# Substitutions in a nanobody against a DUF2442 protein

The target is a bacterial DUF2442 domain-containing protein.

Target sequence: MEKIHDVEYIRFSHDSCILKVDGQEYRFLLSEISKKLSNASEVERNHYRIMASGYGIHWPLLDEDLSIDGLLGIIHAPPVHLTKRVRYSQAA

Starting nanobody, numbered sequentially along the chain: QVQLQESGGGLVQAGGSLRLSCAASGFTDSIINVGWYRQAPGKEREFVAAILFTGRTNYADSVKGRFTISRDNAKNTVYLQMNSLKPEDTAVYYCAARSSFSTSGRDYWGQGTQVTVSS

Backbone model:
Amino acid sequence: MEKIHDVEYIRFSHDSCILKVDGQEYRFLLSEISKKLSNASEVERNHYRIMASGYGIHWPLLDEDLSIDGLLGIIHAPPVHLTKRVRYSQAA
Amino acid sequence: QVQLQESGGGLVQAGGSLRLSCAASGFTDSIINVGWYRQAPGKEREFVAAILFTGRTNYADSVKGRFTISRDNAKNTVYLQMNSLKPEDTAVYYCAARSSFSTSGRDYWGQGTQVTVSS
Repeated sequence: MEKIHDVEYIRFSHDSCILKVDGQEYRFLLSEISKKLSNASEVERNHYRIMASGYGIHWPLLDEDLSIDGLLGIIHAPPVHLTKRVRYSQAA
Repeated sequence: QVQLQESGGGLVQAGGSLRLSCAASGFTDSIINVGWYRQAPGKEREFVAAILFTGRTNYADSVKGRFTISRDNAKNTVYLQMNSLKPEDTAVYYCAARSSFSTSGRDYWGQGTQVTVSS
């Protein structure tokens, strides 16, 4: 599987986390991205797995996962063949 | 049902302006990320602009300084203001949105709106 993201680390501090992905750090308020992580203990927060290819992070004790693309604001476009169903002349 | 509805496309002279709207319905919560993509005939769909849940915006190099994305959360609508339009901007413009941070979350796409810039 091709690597999508290089997820280096995630660190937690009170109500926030710092995520380093692809050489850049991002800070997130946990209450905005995951109620489960926001309400979790330090032990629960730190028990995680980086998913294969780096597409996400999974917390087994919380049954929670987060998409790296979702956090970074990346929306995958469908392949061009799927877009052939959209008709340019469709108005009404 | 989750729906994205684009509007505001049309025919405009080069140098002119258009404002596209993307109205979202059927979401139970606020949309976290919204983006605009465009596709010209015979070309791959390409990224144009995005606005994130933090308010941060991103633009393709080809539109920086000419296009501005904005959000009206009260109306659950995202806008793309397109100024100084060029014939190369001619394409179908698609709105896309993500409503979940989960890896099982889904991306949603509108039907597209045609923008034609005449020389």

All structures and effects on binding described here are computed, not measured.

## Step 1: F53Y

Problem: The binder's F53, in CDR2, rests against target F28 and I33. Does F53Y reduce predicted affinity?

Solution: No, predicted affinity seems steady, and the starting design remains the current lead. The binder shifts, and Y53 only grazes target F28, E32 and I33. The added hydroxyl apparently offers nothing to this largely nonpolar patch.

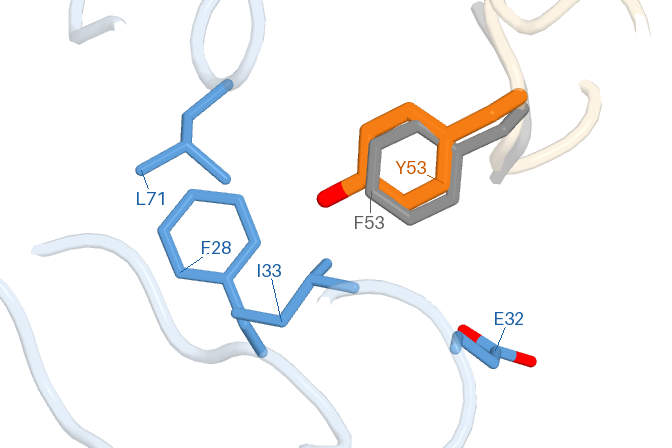
F53Y near target F28, E32, I33 and L71, with the old side chain gray, the new one orange and target residues blue. Each close-up shows one of several predicted models, with close polar atoms joined by dashes; the description keeps to bonds found in a majority of the models.

## Step 2: F101Q

Problem: In CDR3, F101 lies against target I33, G70 and L71, and its backbone hydrogen-bonds to that of target S67. Does modelled binding survive F101Q intact?

Solution: No, it is predicted to weaken sharply. No reliable bound arrangement emerges, probably because a polar amide suits this hydrophobic patch poorly.

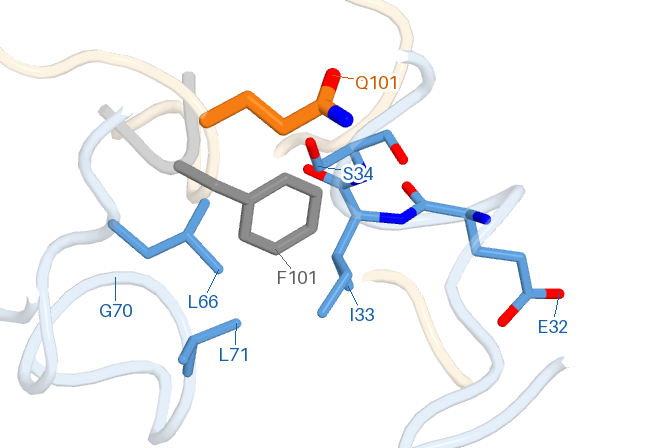
F101Q, overlaid on the earlier pose, near target I33, G70 and L71.

## Step 3: F101L

Problem: F101L puts leucine in place of the same ring against target I33, G70 and L71. Is this variant expected to bind less or more avidly than the current lead?

Solution: More avidly, by prediction, so F101L is carried forward. L101 keeps the ring's contacts while the binder repositions. Binder F53 reaches target L71 and binder W109 hydrogen-bonds to the target's H76 backbone, though binder N33, Y37 and S102 lose contacts. A smaller hydrophobic side chain may let the surfaces settle together better.

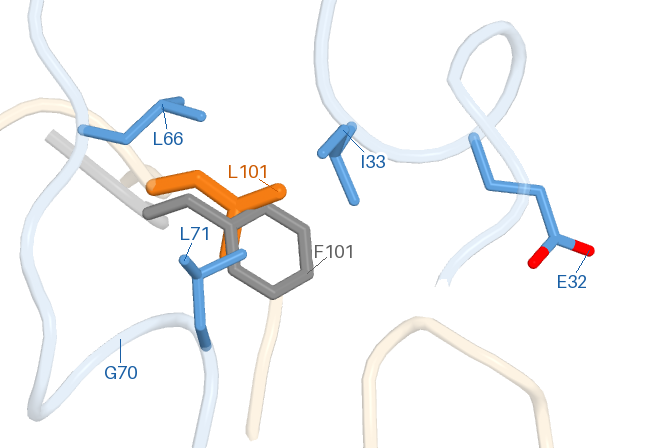
F101L near target I33, L66, G70 and L71.

## Step 4: A97W

Problem: A97, in CDR3, only brushes target I75. Does A97W lower the binder's computed affinity?

Solution: Yes, computed affinity seems to decrease, and alanine stays. Tryptophan makes no more of target I75 than alanine does, so its bulk may burden the loop without adding useful contact.

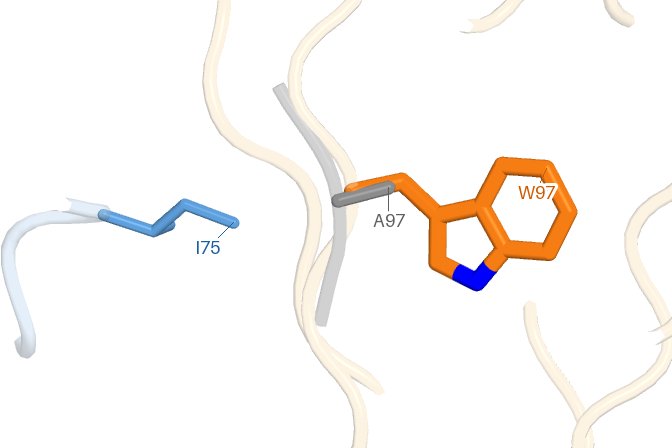
A97W beside target I75.

## Step 5: R98F

Problem: R98, in CDR3, hydrogen-bonds to target S67 and leans on target G70. Does predicted binding come through R98F intact?

Solution: No, predicted binding weakens greatly. The binder cannot be placed with confidence. A likely cause is that phenylalanine has neither arginine's flexible reach nor its hydrogen-bonding tip.

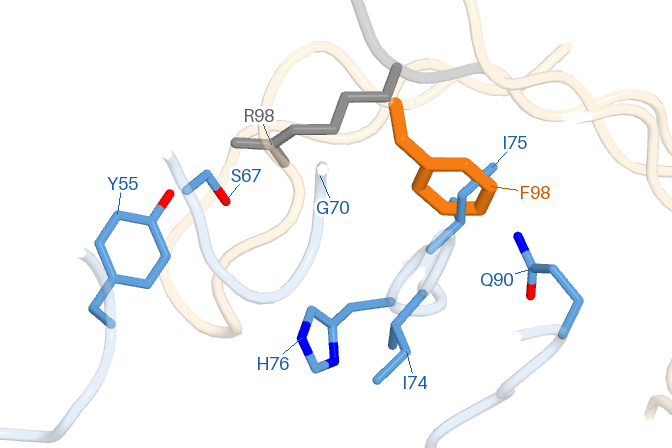
R98F, overlaid on the earlier pose, near target S67, G70 and I75.

## Step 6: I32V

Problem: I32, in CDR1, has no lasting contact with the target. Should the I32V variant bind less or more avidly than the current lead?

Solution: Far more avidly, the prediction says, and I32V joins the lead. V32 has no lasting contact either, and binder L101 loses touch with target L71. The contacts do not explain the gain, though an effect on loop shape is possible.

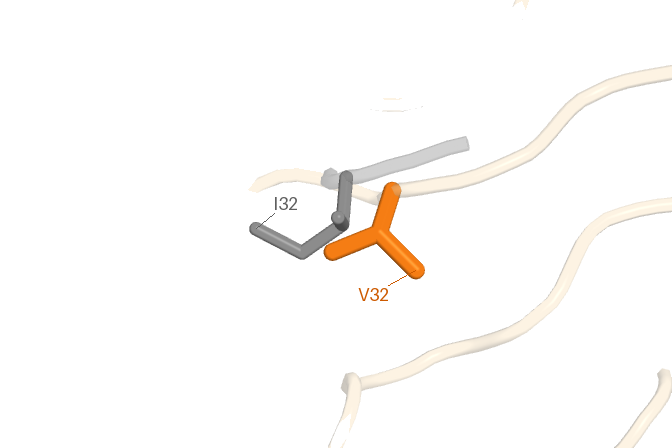
I32V, with no target residue close enough to be drawn.

## Step 7: G35Q

Problem: G35, in CDR1, makes only glancing contact with target I75. Does G35Q reduce modelled affinity?

Solution: No, modelled affinity seems to increase, and G35Q is kept. Q35 hydrogen-bonds to the backbone of target G73 and presses on I75. Binder N33 gains contact with target G73, while binder A96 leaves target I75. Glutamine plausibly fills space that glycine leaves empty and gives the exposed backbone a partner.

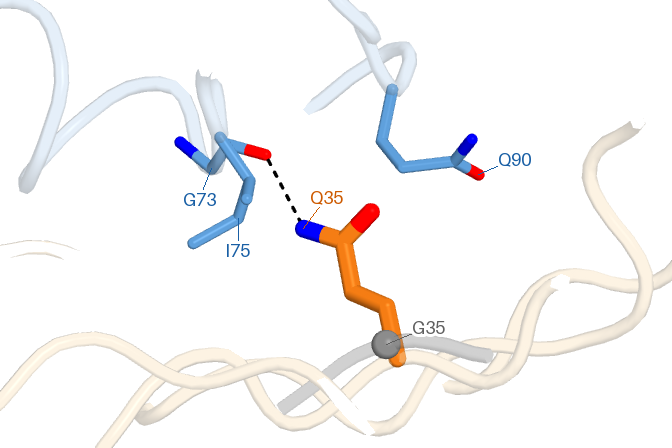
G35Q near target G73, I75 and Q90.

## Step 8: R98Y

Problem: The binder's R98 still bonds to target S67 and touches G70. Does computed binding survive R98Y intact?

Solution: No, it is predicted to weaken severely. Y98 lies against target D69, G70 and I75 and hydrogen-bonds to the I74 backbone. These contacts apparently cannot replace arginine's bond to S67, or perhaps its positive charge near the acidic D69.

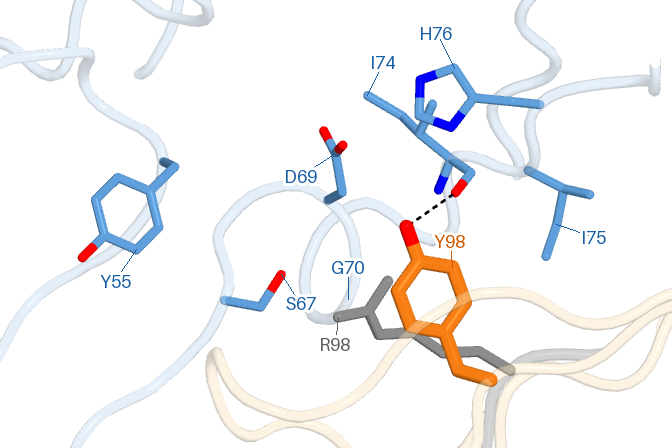
R98Y near target S67, D69, G70, I74 and I75.

## Step 9: Q35Y

Problem: The binder's Q35 bonds to the target's G73 backbone and contacts I75. Is the Q35Y variant predicted to bind less or more avidly than the current lead?

Solution: Less avidly, as modelled, so glutamine stays. Y35 keeps the hydrogen bond and rests on target G73 and I75. Binder Y37 gains contact with I75, but binder N33 loses G73, suggesting that the ring crowds its neighbor.

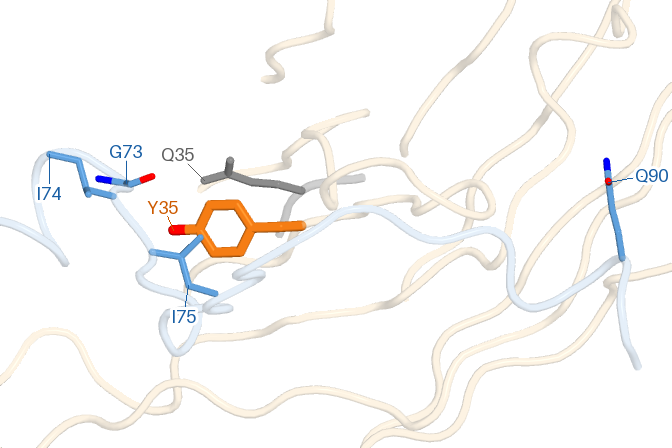
Q35Y near target G73, I74 and I75.

## Step 10: D107L

Problem: D107, in CDR3, touches target I75 and hydrogen-bonds to the backbone of target H76. Does D107L reduce expected affinity?

Solution: Yes, expected affinity falls steeply. L107 still meets I75, but its side chain cannot hydrogen-bond. The binder shifts, and its W109 loses contact with target I75 and A77 and its own bond to H76. Aspartate probably anchors this edge of the interface.

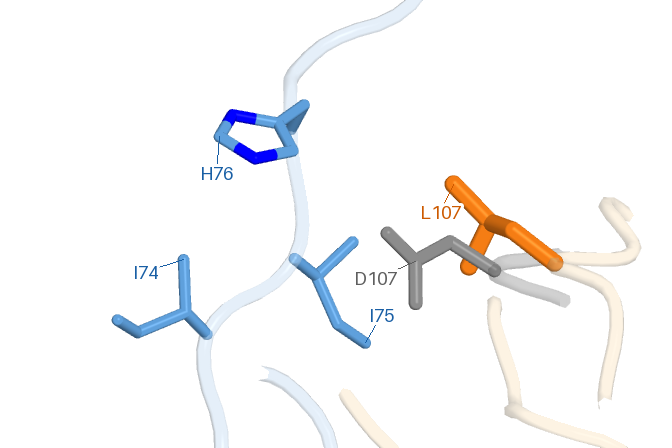
D107L near target I74, I75 and H76.

## Step 11: L52V

Problem: L52, in CDR2, just skims target G73 in the current lead. Does modelled binding withstand L52V?

Solution: No, modelled binding weakens, and leucine stays. V52 also skims G73, and binder R45 and T54 gain contact with target P78 and E32, respectively. However, G73 loses its contact with binder N33 and its hydrogen bond with binder Q35, so leucine may help by supporting CDR1.

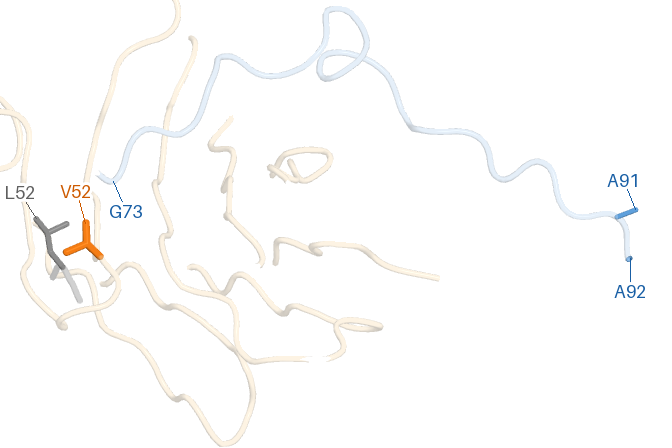
L52V near target G73, A91 and A92.

## Step 12: S102P

Problem: S102, in CDR3, lightly touches target D65, L66 and S67. Would the S102P variant bind less or more avidly than the current lead?

Solution: Far less avidly, by prediction, with no dependable placement on the target. Proline restricts the backbone and removes its amide hydrogen, which may distort the stretch that lines up with the target's strand.

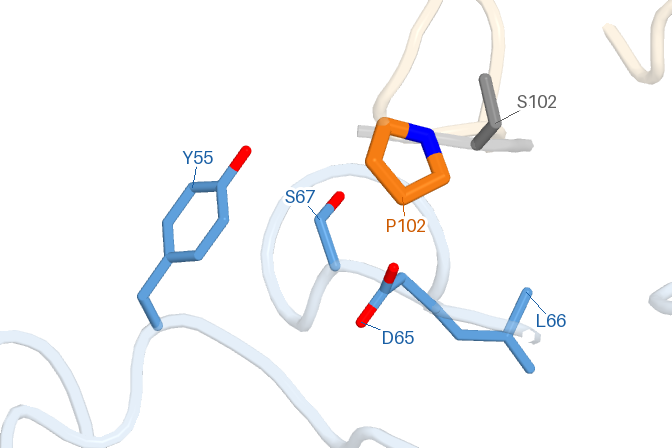
S102P, overlaid on the earlier pose, near target D65, L66 and S67.

## Step 13: L101F

Problem: The binder's L101 contacts target I33 and G70 and pairs backbones with S67. Does restoring phenylalanine through L101F reduce predicted affinity?

Solution: Yes, predicted affinity drops a great deal. F101 keeps those contacts, but the binder moves. Its N33 loses target G70 and G73 and its F53 loses target F28, while its R45, T54 and A96 gain contacts. As in step 3, leucine seems to allow better seating than the larger ring.

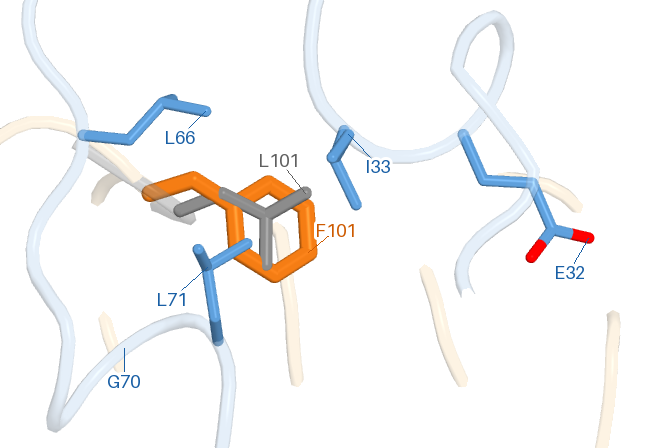
L101F near target I33, G70 and L71.

## Step 14: N33V

Problem: N33, in CDR1, hydrogen-bonds to the backbone of target G70 and sits against G73. Does computed binding survive N33V intact?

Solution: No, computed binding is much weaker. V33 touches target G73 and I75, and binder A96 and L101 regain target I75 and L71, respectively. Valine's side chain cannot bond to G70, and the extra nonpolar contact apparently fails to compensate.

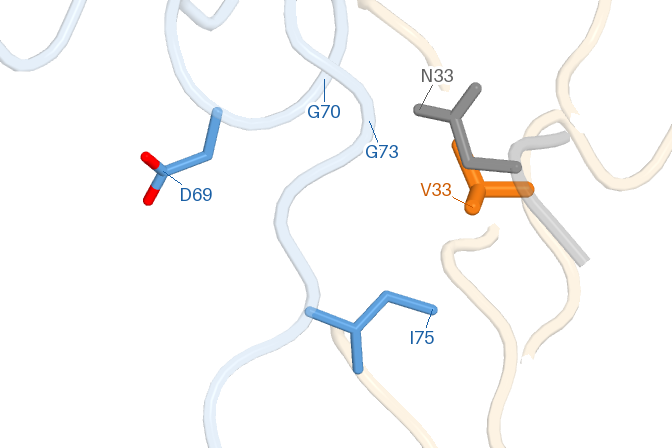
N33V near target G70, G73 and I75.

## Step 15: L101D

Problem: L101D puts aspartate where the binder's leucine meets target I33 and G70. Is this variant expected to bind less or more avidly than the current lead?

Solution: Much less avidly, as computed, and no trustworthy complex results. Burying a charge against a hydrophobic patch is probably costly, in keeping with the result for glutamine in step 2.

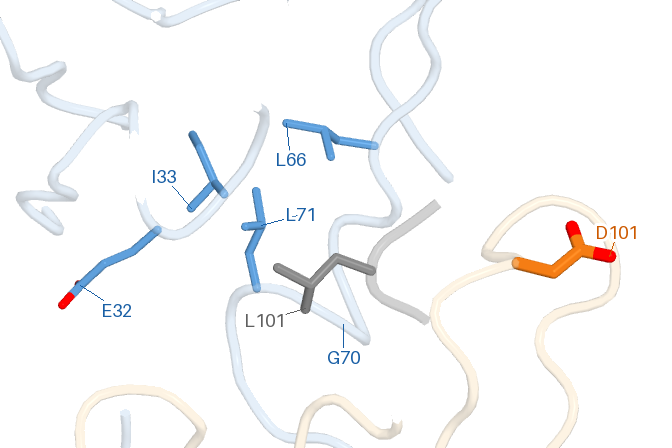
L101D, overlaid on the earlier pose, near target I33, G70 and L71.

## Step 16: T103I

Problem: T103, in CDR3, nestles among target M51, Y55, D65, L66 and S67, with a backbone hydrogen bond to Y55. Does T103I reduce modelled affinity?

Solution: No, modelled affinity seems steady, and the current lead keeps threonine. I103 retains these neighbors except L66, and its backbone bond moves to target D65. Both side chains are beta-branched, so shape may matter more here than the hydroxyl.

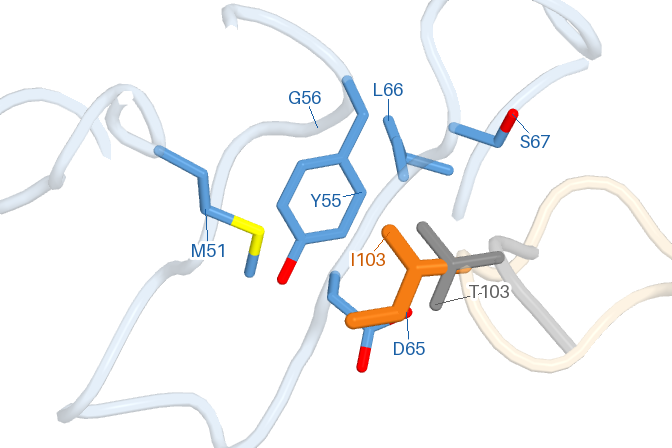
T103I near target M51, Y55, D65 and S67.

## Step 17: R98W

Problem: R98W replaces the binder arginine that bonds to target S67 and rests on G70. Does predicted binding remain intact?

Solution: No, predicted binding weakens drastically. W98 contacts target D69, G70 and H76 and hydrogen-bonds to the I74 backbone, while binder T54, A96 and L101 gain contacts. As with tyrosine, added surface seems a poor trade for arginine's charge and its bond to S67.

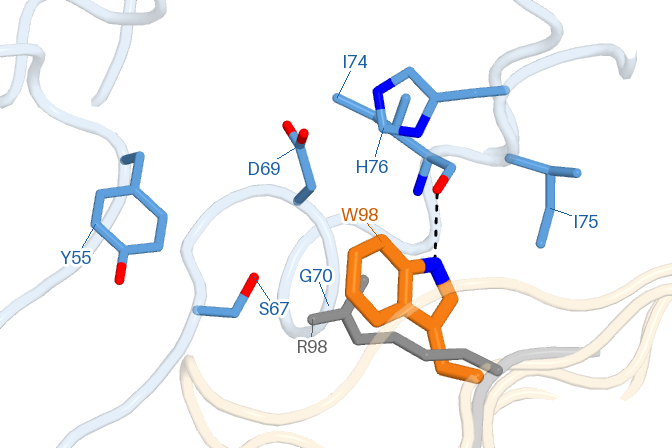
R98W near target S67, D69, G70, I74 and H76.

## The design with I32V/G35Q/F101L

The best design overall carries I32V/G35Q/F101L. It is predicted to bind far better than the starting nanobody, with a confidently modelled interface.

Final sequence: QVQLQESGGGLVQAGGSLRLSCAASGFTDSIVNVQWYRQAPGKEREFVAAILFTGRTNYADSVKGRFTISRDNAKNTVYLQMNSLKPEDTAVYYCAARSSLSTSGRDYWGQGTQVTVSS

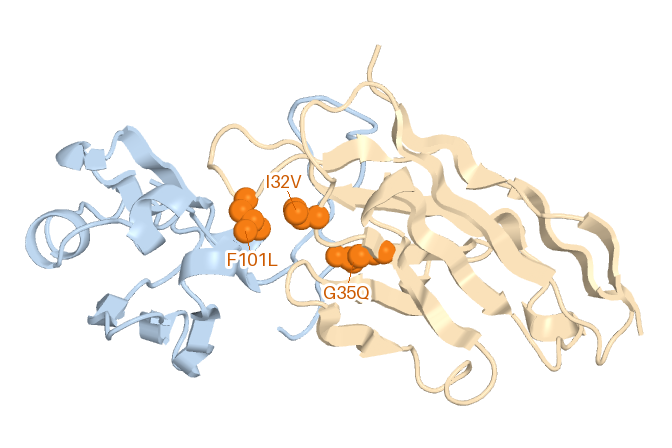
The final complex, with the target pale blue, the binder pale orange and the I32V/G35Q/F101L side chains as orange spheres.

## What this target wants from a binder

The predictions favor polar side chains that hydrogen-bond along the target from S67 to H76. Binder R98 bonds to target S67, while binder N33, Q35 and D107 reach the backbone of target G70, G73 and H76, respectively.

They also favor nonpolar contact around target I33, supplied by leucine at binder position 101 and an aromatic ring at 53. Threonine or isoleucine at binder position 103 suits the surface by target M51 and Y55. Framework W109, never varied, covers target I75 to P78. Valine at binder position 32 and leucine at 52 are preferred despite little direct contact.

The predictions argue against aromatics at binder position 98, nonpolar replacements at 33 or 107, and glutamine, aspartate or phenylalanine at 101. Proline at 102, tryptophan at 97 and tyrosine in place of Q35 are also disfavored. Overall, they favor keeping the hydrogen bonds and a close fit over adding bulk.